Client: The target is a Roadblock/LAMTOR2 domain-containing protein from Cyanophyceae.

Target sequence: MIGAAVFDLSGLPKEYFTSTNGATSTTTTWVQTTFQALGLRSLLSSSLQVDGFRHAVIQGEGYSALVVKQSGRYIALLTNQQDIMSLGESFIQWARQFEPAELRANPRFRVT

Starting nanobody, numbered sequentially along the chain: EVQLVESGGGLVQAGGSLRLSCVASGIDFSLKFHAWYRQPPGNERDWVATISSYGTHYADSVKGRFTVSRDNAKNTLYLQMNSLEPEDTATYYCWDLFDDIWGQGTLVTVSS

This is the structural model for those sequences.
């Protein structure tokens, strides 16, 4: 996991965590992309009256993001594992219960 | 730095059993999401099993034959493989979500 972000229900980023592993230029771009995707999803839900949000996967070259809804917020998890969908329901269920604030105690991450 | 080292692979006859180990060095294993993958000769890497703080999940092809477990005191992930079949022949990898790293793999060969 190279990053995590917390968004309010309007999709506004509230807090995000980045790996200290000399990673990469992904520090702000993926958060902005996730914000835009959540905005687009909200427009589609309103306009098309589609079902509520379950989860979303954003697959890029060299990384993937899983976005899940938790009680009163969205969280996004960024990883170098390009095929996170192979992990299936187990990853989604874990992500729905994961507390990003645990990363404050992990020396591999910093709050940005 | 986190490193993953798989071991316990080898040659086994069909119907036999093996236990693979994945030893982690570095950060506390109890906070991690982990998976086993396998890569058959000449094929893509396939997901096998997942273990996290919320449970375990298995690919349909291994359900009832394979069991994933962990020992947090030893920072070790296990894959118990029973009733092995020739199609289980592959290099087996462990993967760690938080560090986005793979082990070097351990070869399992199942002969008929």

Consultant: All structures and binding effects discussed here are computed predictions, not measurements.

Client: The first round makes F33->P, L97->F and F98->I in the binder. What happens?

Consultant: Predicted affinity increases, and this becomes the working design. Binder F97 keeps the backbone hydrogen bond to target M1 and the packing against M1, F91 and W94, while also reaching L77 and T79. The smaller binder P33 retains target F91 and W94 but gives up L87 and S90. Binder I98 still lies against target M1, W94 and F98, though its backbone bond to M1 goes. Fuller hydrophobic packing may explain the gain, but this round cannot separate the mutations.

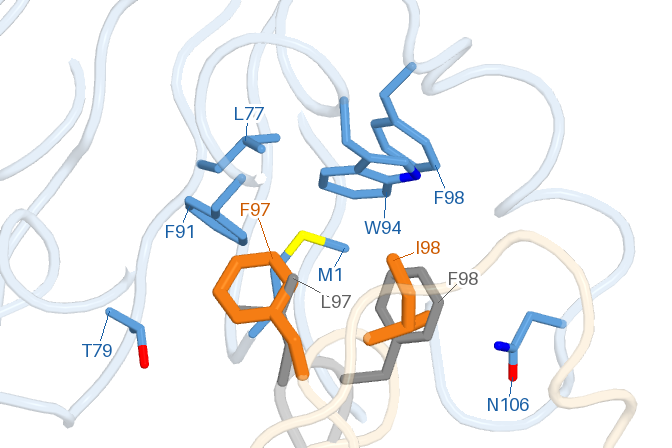
L97->F and F98->I near target M1, L77, F91 and W94, with old side chains gray, new ones orange and target residues blue. Here and below, any dashes link polar atoms that lie close in one sampled model; only those that persist from model to model count as bonds in the text.

Client: What does S52->P do to that design?

Consultant: It is expected to hurt, so serine stays. Binder S52 hydrogen-bonds to the backbone of target S90, whereas proline, with no donor, only rests against that residue. Binder G55 also loses its backbone bond to target S90. The missing bonds are the likely cost.

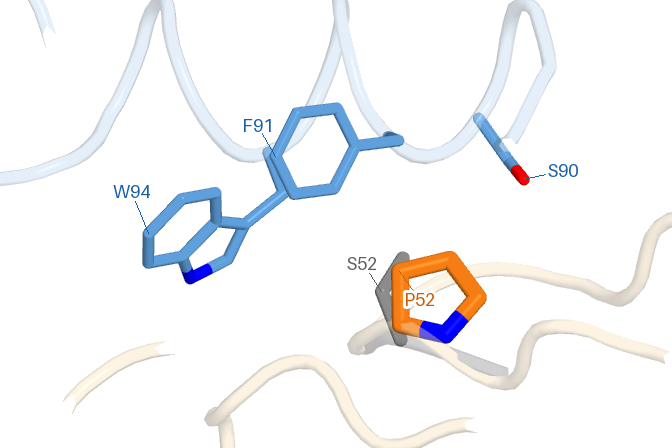
S52->P beside target S90, F91 and W94.

Client: And Y54->H in the binder?

Consultant: The mutation is predicted to be tolerated, without a gain, and is not kept. Tyrosine lies across target S90, Q93, W94 and Q97. The smaller histidine ring covers all but S90, suggesting that this contact is dispensable.

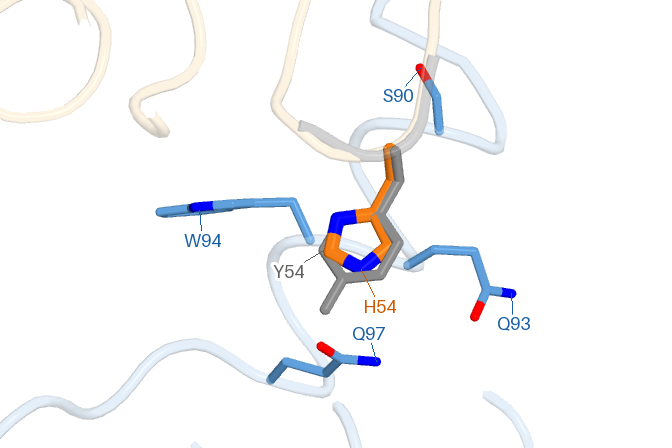
Y54->H with target S90, Q93, W94 and Q97.

Client: How does binder H57->D fare?

Consultant: Predicted affinity is higher, and D57 joins the working design. Histidine only leans on target G88. Aspartate keeps that contact, packs against target S90, and hydrogen-bonds to the S90 side chain and the backbone of E89 and S90. Backbone NH groups near the start of a helix often lack partners, and a short carboxylate suits them well. That probably outweighs the losses elsewhere, including the bond from binder S52 to target S90.

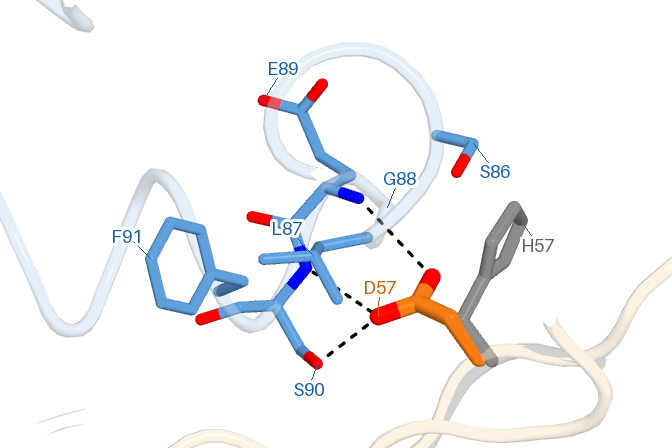
H57->D next to target G88, E89 and S90.

Client: What about L31->K, Y54->R and D57->H together?

Consultant: This binder is less likely to bind, by the model, and is set aside. Binder K31 keeps the backbone bond to target W94, binder R54 loses target Q97, and binder H57 forfeits the aspartate's bonds to target E89 and S90. Undoing the previous round could account for the drop, so the other mutations cannot be judged here.

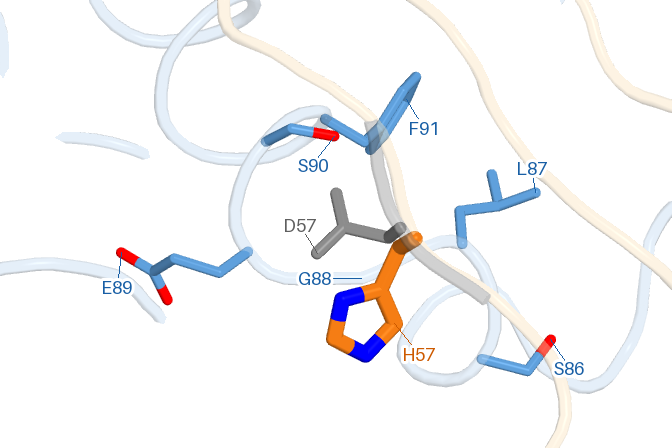
D57->H alongside target G88, E89 and S90.

Client: Suppose the binder takes Y54->H, D57->H and I98->L.

Consultant: Predicted affinity is much lower, and none is kept. Binder H57 again lacks the aspartate's bonds, although binder H54 gains one to target Q97. Since the two histidines were no worse together than H57 alone, I98->L may add to the damage. Yet leucine touches target M1, W94 and F98 just as isoleucine does, so the contacts leave the size of the drop unexplained.

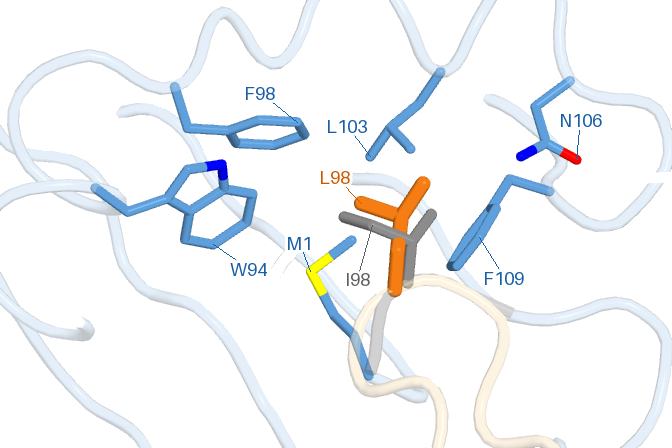
I98->L among target M1, W94, F98 and L103.

Client: What does binder L31->K do by itself?

Consultant: Predicted affinity is about the same, and leucine remains. Binder L31 bonds to target W94 through its backbone, while lysine here only grazes W94. Neither that bond nor the leucine side chain seems essential.

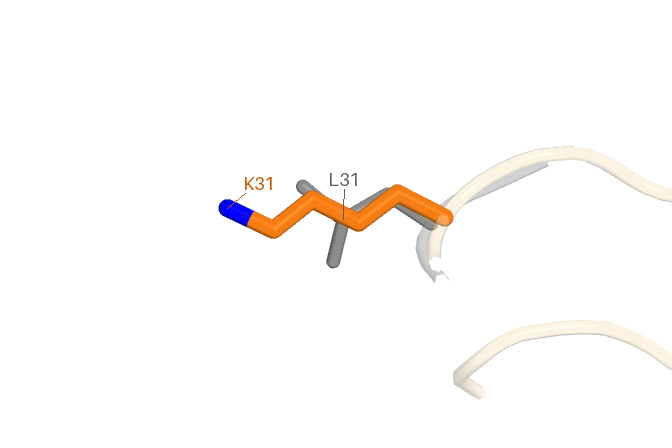
L31->K, with no target residue near enough to be drawn.

Client: And F97->L alone, restoring the binder's starting residue?

Consultant: That is predicted to be damaging, so F97 stays. Leucine preserves the backbone bond to target M1 and still meets F91 and W94, but no longer packs against M1, L77 or I84. The larger aromatic ring apparently fills this hydrophobic patch better. This isolates one of the first round's mutations and supports giving it some of the credit.

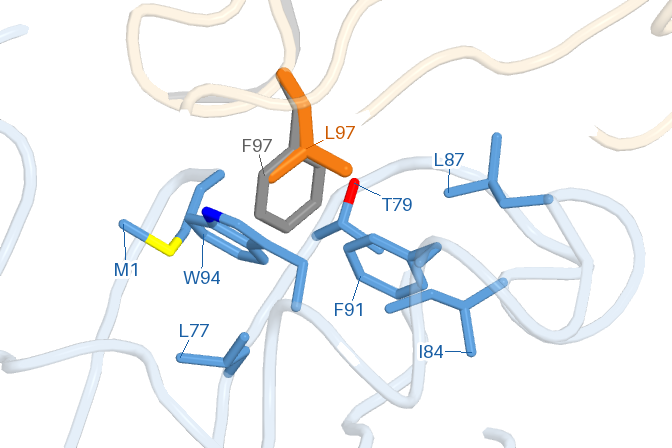
F97->L amid target M1, L77, I84, F91 and W94.

Client: What comes of L31->Y, G55->S and D57->E in the binder?

Consultant: Predicted affinity decreases sharply, and the working design stands. Binder Y31 and S55 hardly reach the target. Binder E57 touches target G88 but makes none of the aspartate's hydrogen bonds, and binder I98 loses its packing with target M1 and F98. Glutamate has the same charge but may be too long to fit, although the accompanying mutations could share the blame.

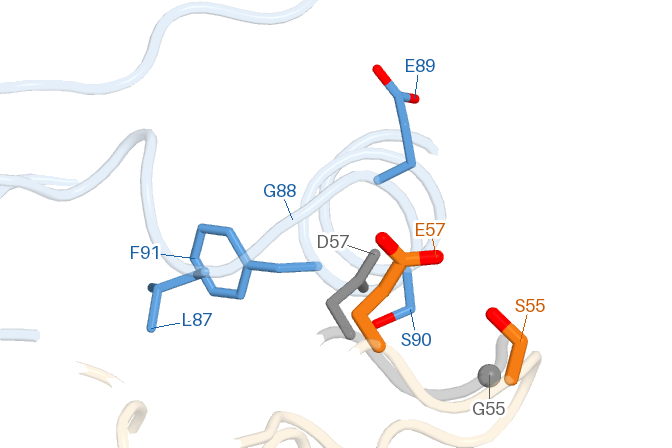
D57->E and G55->S near target G88, E89 and S90.

Client: How about binder Y54->L?

Consultant: Predicted affinity hardly moves, and tyrosine is retained. Like histidine before it, leucine keeps target Q93, W94 and Q97 while letting go of S90. An aromatic ring appears unnecessary on this face of the helix.

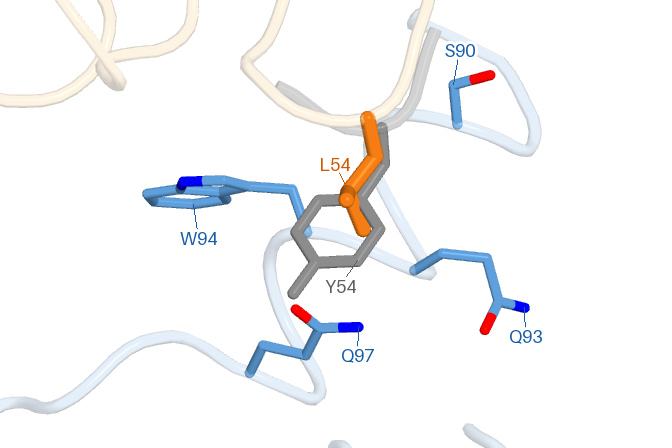
Y54->L facing target S90, Q93, W94 and Q97.

Client: And Y54->M at the same position?

Consultant: It is expected neither to help nor to hurt, and is not adopted. Flexible methionine covers the same target residues as tyrosine, S90 included, and binder T50 picks up target F91. Quite different side chains seem able to supply the packing here.

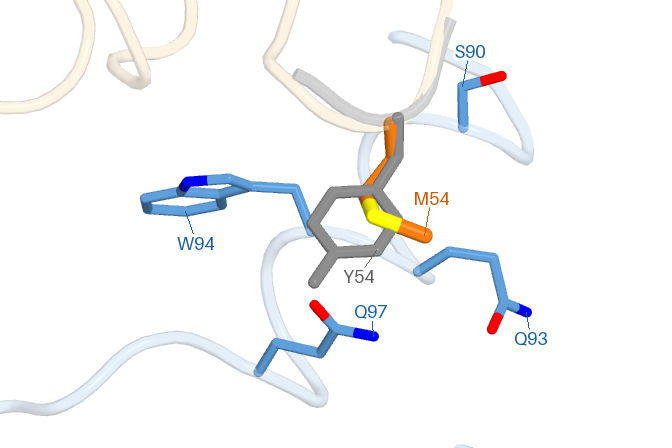
Y54->M against target S90, Q93, W94 and Q97.

Client: What follows from binder P33->A, S52->G and F97->N?

Consultant: The combination is predicted to be severely damaging and is discarded. Binder A33 has no stable contact where proline met target F91 and W94, and binder G52 scarcely reaches W94. Binder N97 still meets those two aromatics but loses target L77, I84 and M1, backbone bond included. The whole nanobody also shifts on the target. Shrinking these side chains and putting a polar amide in a hydrophobic patch plausibly undermines the fit, though the individual costs are unknown.

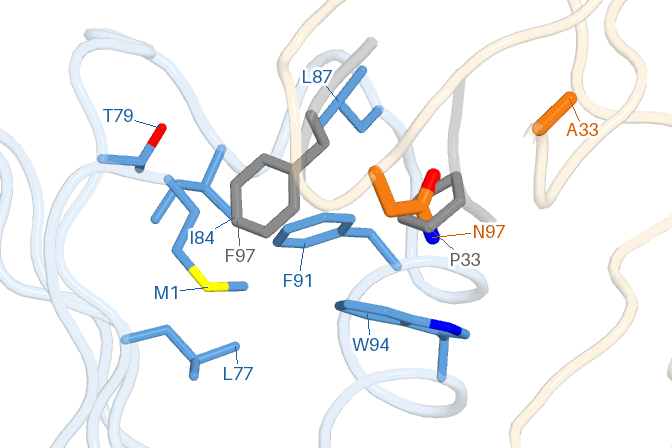
F97->N and P33->A with target M1, L77, I84, F91 and W94.

Client: Where do T50->M, Y54->T and W95->Y leave the binder?

Consultant: It is about as likely to bind, by the model, so the working design is unchanged. Binder M50 trades a hydrogen bond to the backbone of target L87 for packing against I84 and F91. Binder T54 covers less of the helix but bonds to the backbone of target S90 and W94. Binder Y95 keeps target Q81 and loses L87. The gains and losses may simply cancel.

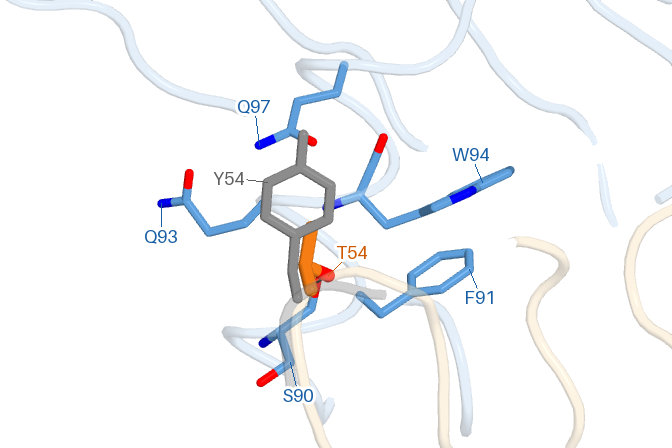
Y54->T beside target S90, Q93, W94 and Q97.

Client: What is the effect of binder S52->G, G55->Y and D99->Y?

Consultant: Together they are expected to hurt badly, and none carries forward. Binder Y99 still bonds to target N106 and touches R108, but a neutral ring cannot replace the aspartate's salt bridge to R108, and the backbone bond there goes too. Binder G52 loses its packing with target W94. Binder Y55 settles against target S90 and Q93, while binder Y54 loses both, along with W94. Either the missing charge pair or the rearranged contacts could be responsible.

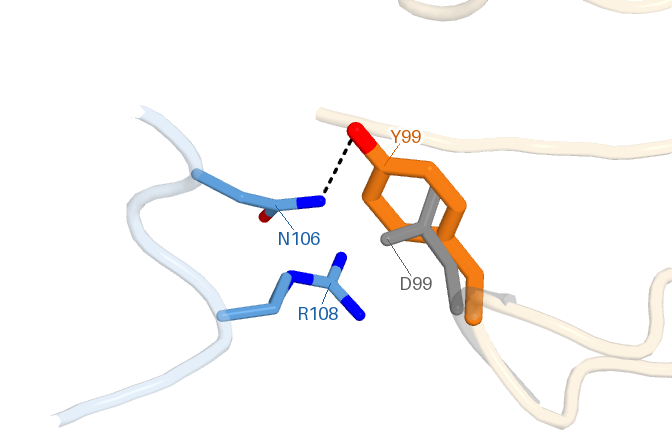
D99->Y next to target N106 and R108.

Client: What about D57->N in the binder?

Consultant: It is predicted to be tolerated, with no advantage, so aspartate stays. Asparagine keeps the contact with target G88 and the hydrogen bonds to the S90 backbone and side chain, though not the bond to E89. Taken with histidine and glutamate, this suggests that a short hydrogen-bond acceptor matters more than negative charge.

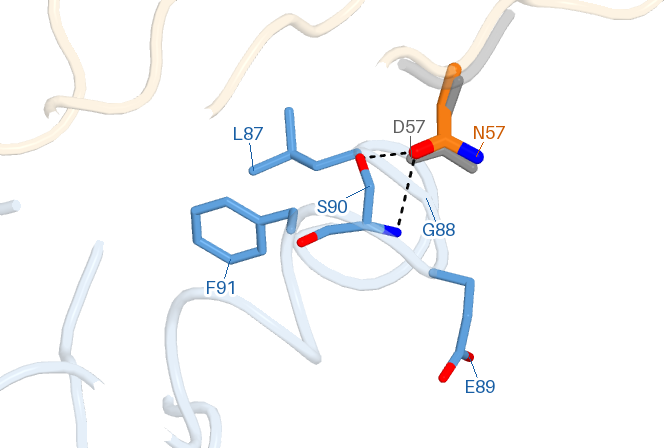
D57->N near target G88, E89 and S90.

Client: And binder Y54->L, T56->I and D99->E?

Consultant: Predicted affinity stays roughly level, and these are not kept. Binder L54 again covers target Q93, W94 and Q97, and binder I56, like threonine, only brushes target S90. Binder E99 keeps the hydrogen bonds to target N106 and R108 but loses the salt bridge. That bridge therefore seems dispensable in this setting, which cautions against blaming it alone for the drop in the round with D99->Y.

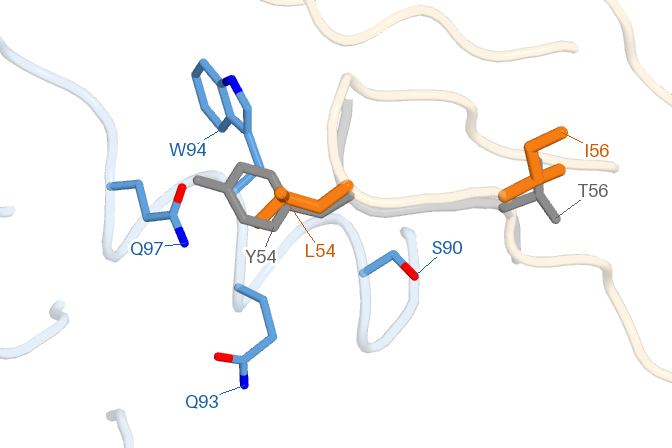
Y54->L and T56->I with target S90, Q93, W94 and Q97.

Client: Which design comes out best overall?

Consultant: It is the working design carrying F33->P, H57->D, L97->F and F98->I. Its predicted affinity is much higher than the starting nanobody's, with moderate confidence in the modelled interface.

Final sequence: EVQLVESGGGLVQAGGSLRLSCVASGIDFSLKPHAWYRQPPGNERDWVATISSYGTDYADSVKGRFTVSRDNAKNTLYLQMNSLEPEDTATYYCWDFIDDIWGQGTLVTVSS

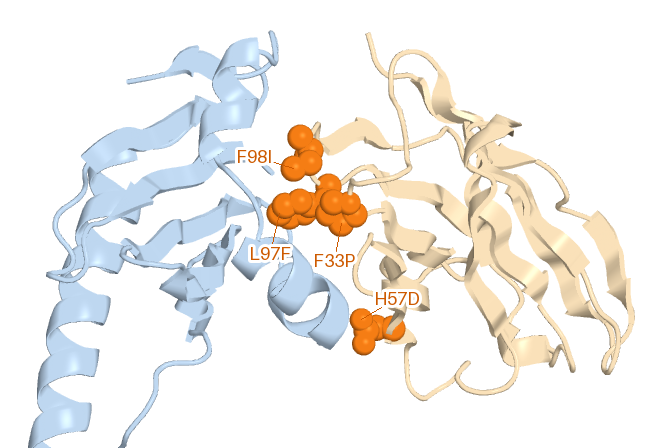
The whole final complex, with the target pale blue, the binder pale orange and side chains that differ from the start as orange spheres.

Client: So what does this target want from a binder?

Consultant: The predictions favor hydrophobic packing around target M1, F91 and W94, with well-placed hydrogen bonds at its edge. The clearest preferences are at binder positions 97 and 57. At 97, phenylalanine reaches target L77 and I84 where leucine falls short. At 57, aspartate or asparagine can bond to the start of the target helix around S90.

Binder P33 and I98 add to the packing around target W94, though the benefit of each is less certain. Binder position 99 faces target N106 and R108, and appears to accept aspartate or glutamate. Binder position 54 is permissive, with tyrosine, histidine, leucine and methionine faring alike.

In the binder, the predictions argue against proline at 52, histidine at 57 and leucine at 97. Glycine at 52, tyrosine at 55 or 99, glutamate at 57, asparagine at 97, alanine at 33 and leucine at 98 also deserve caution, although the evidence against them comes only from combined mutations.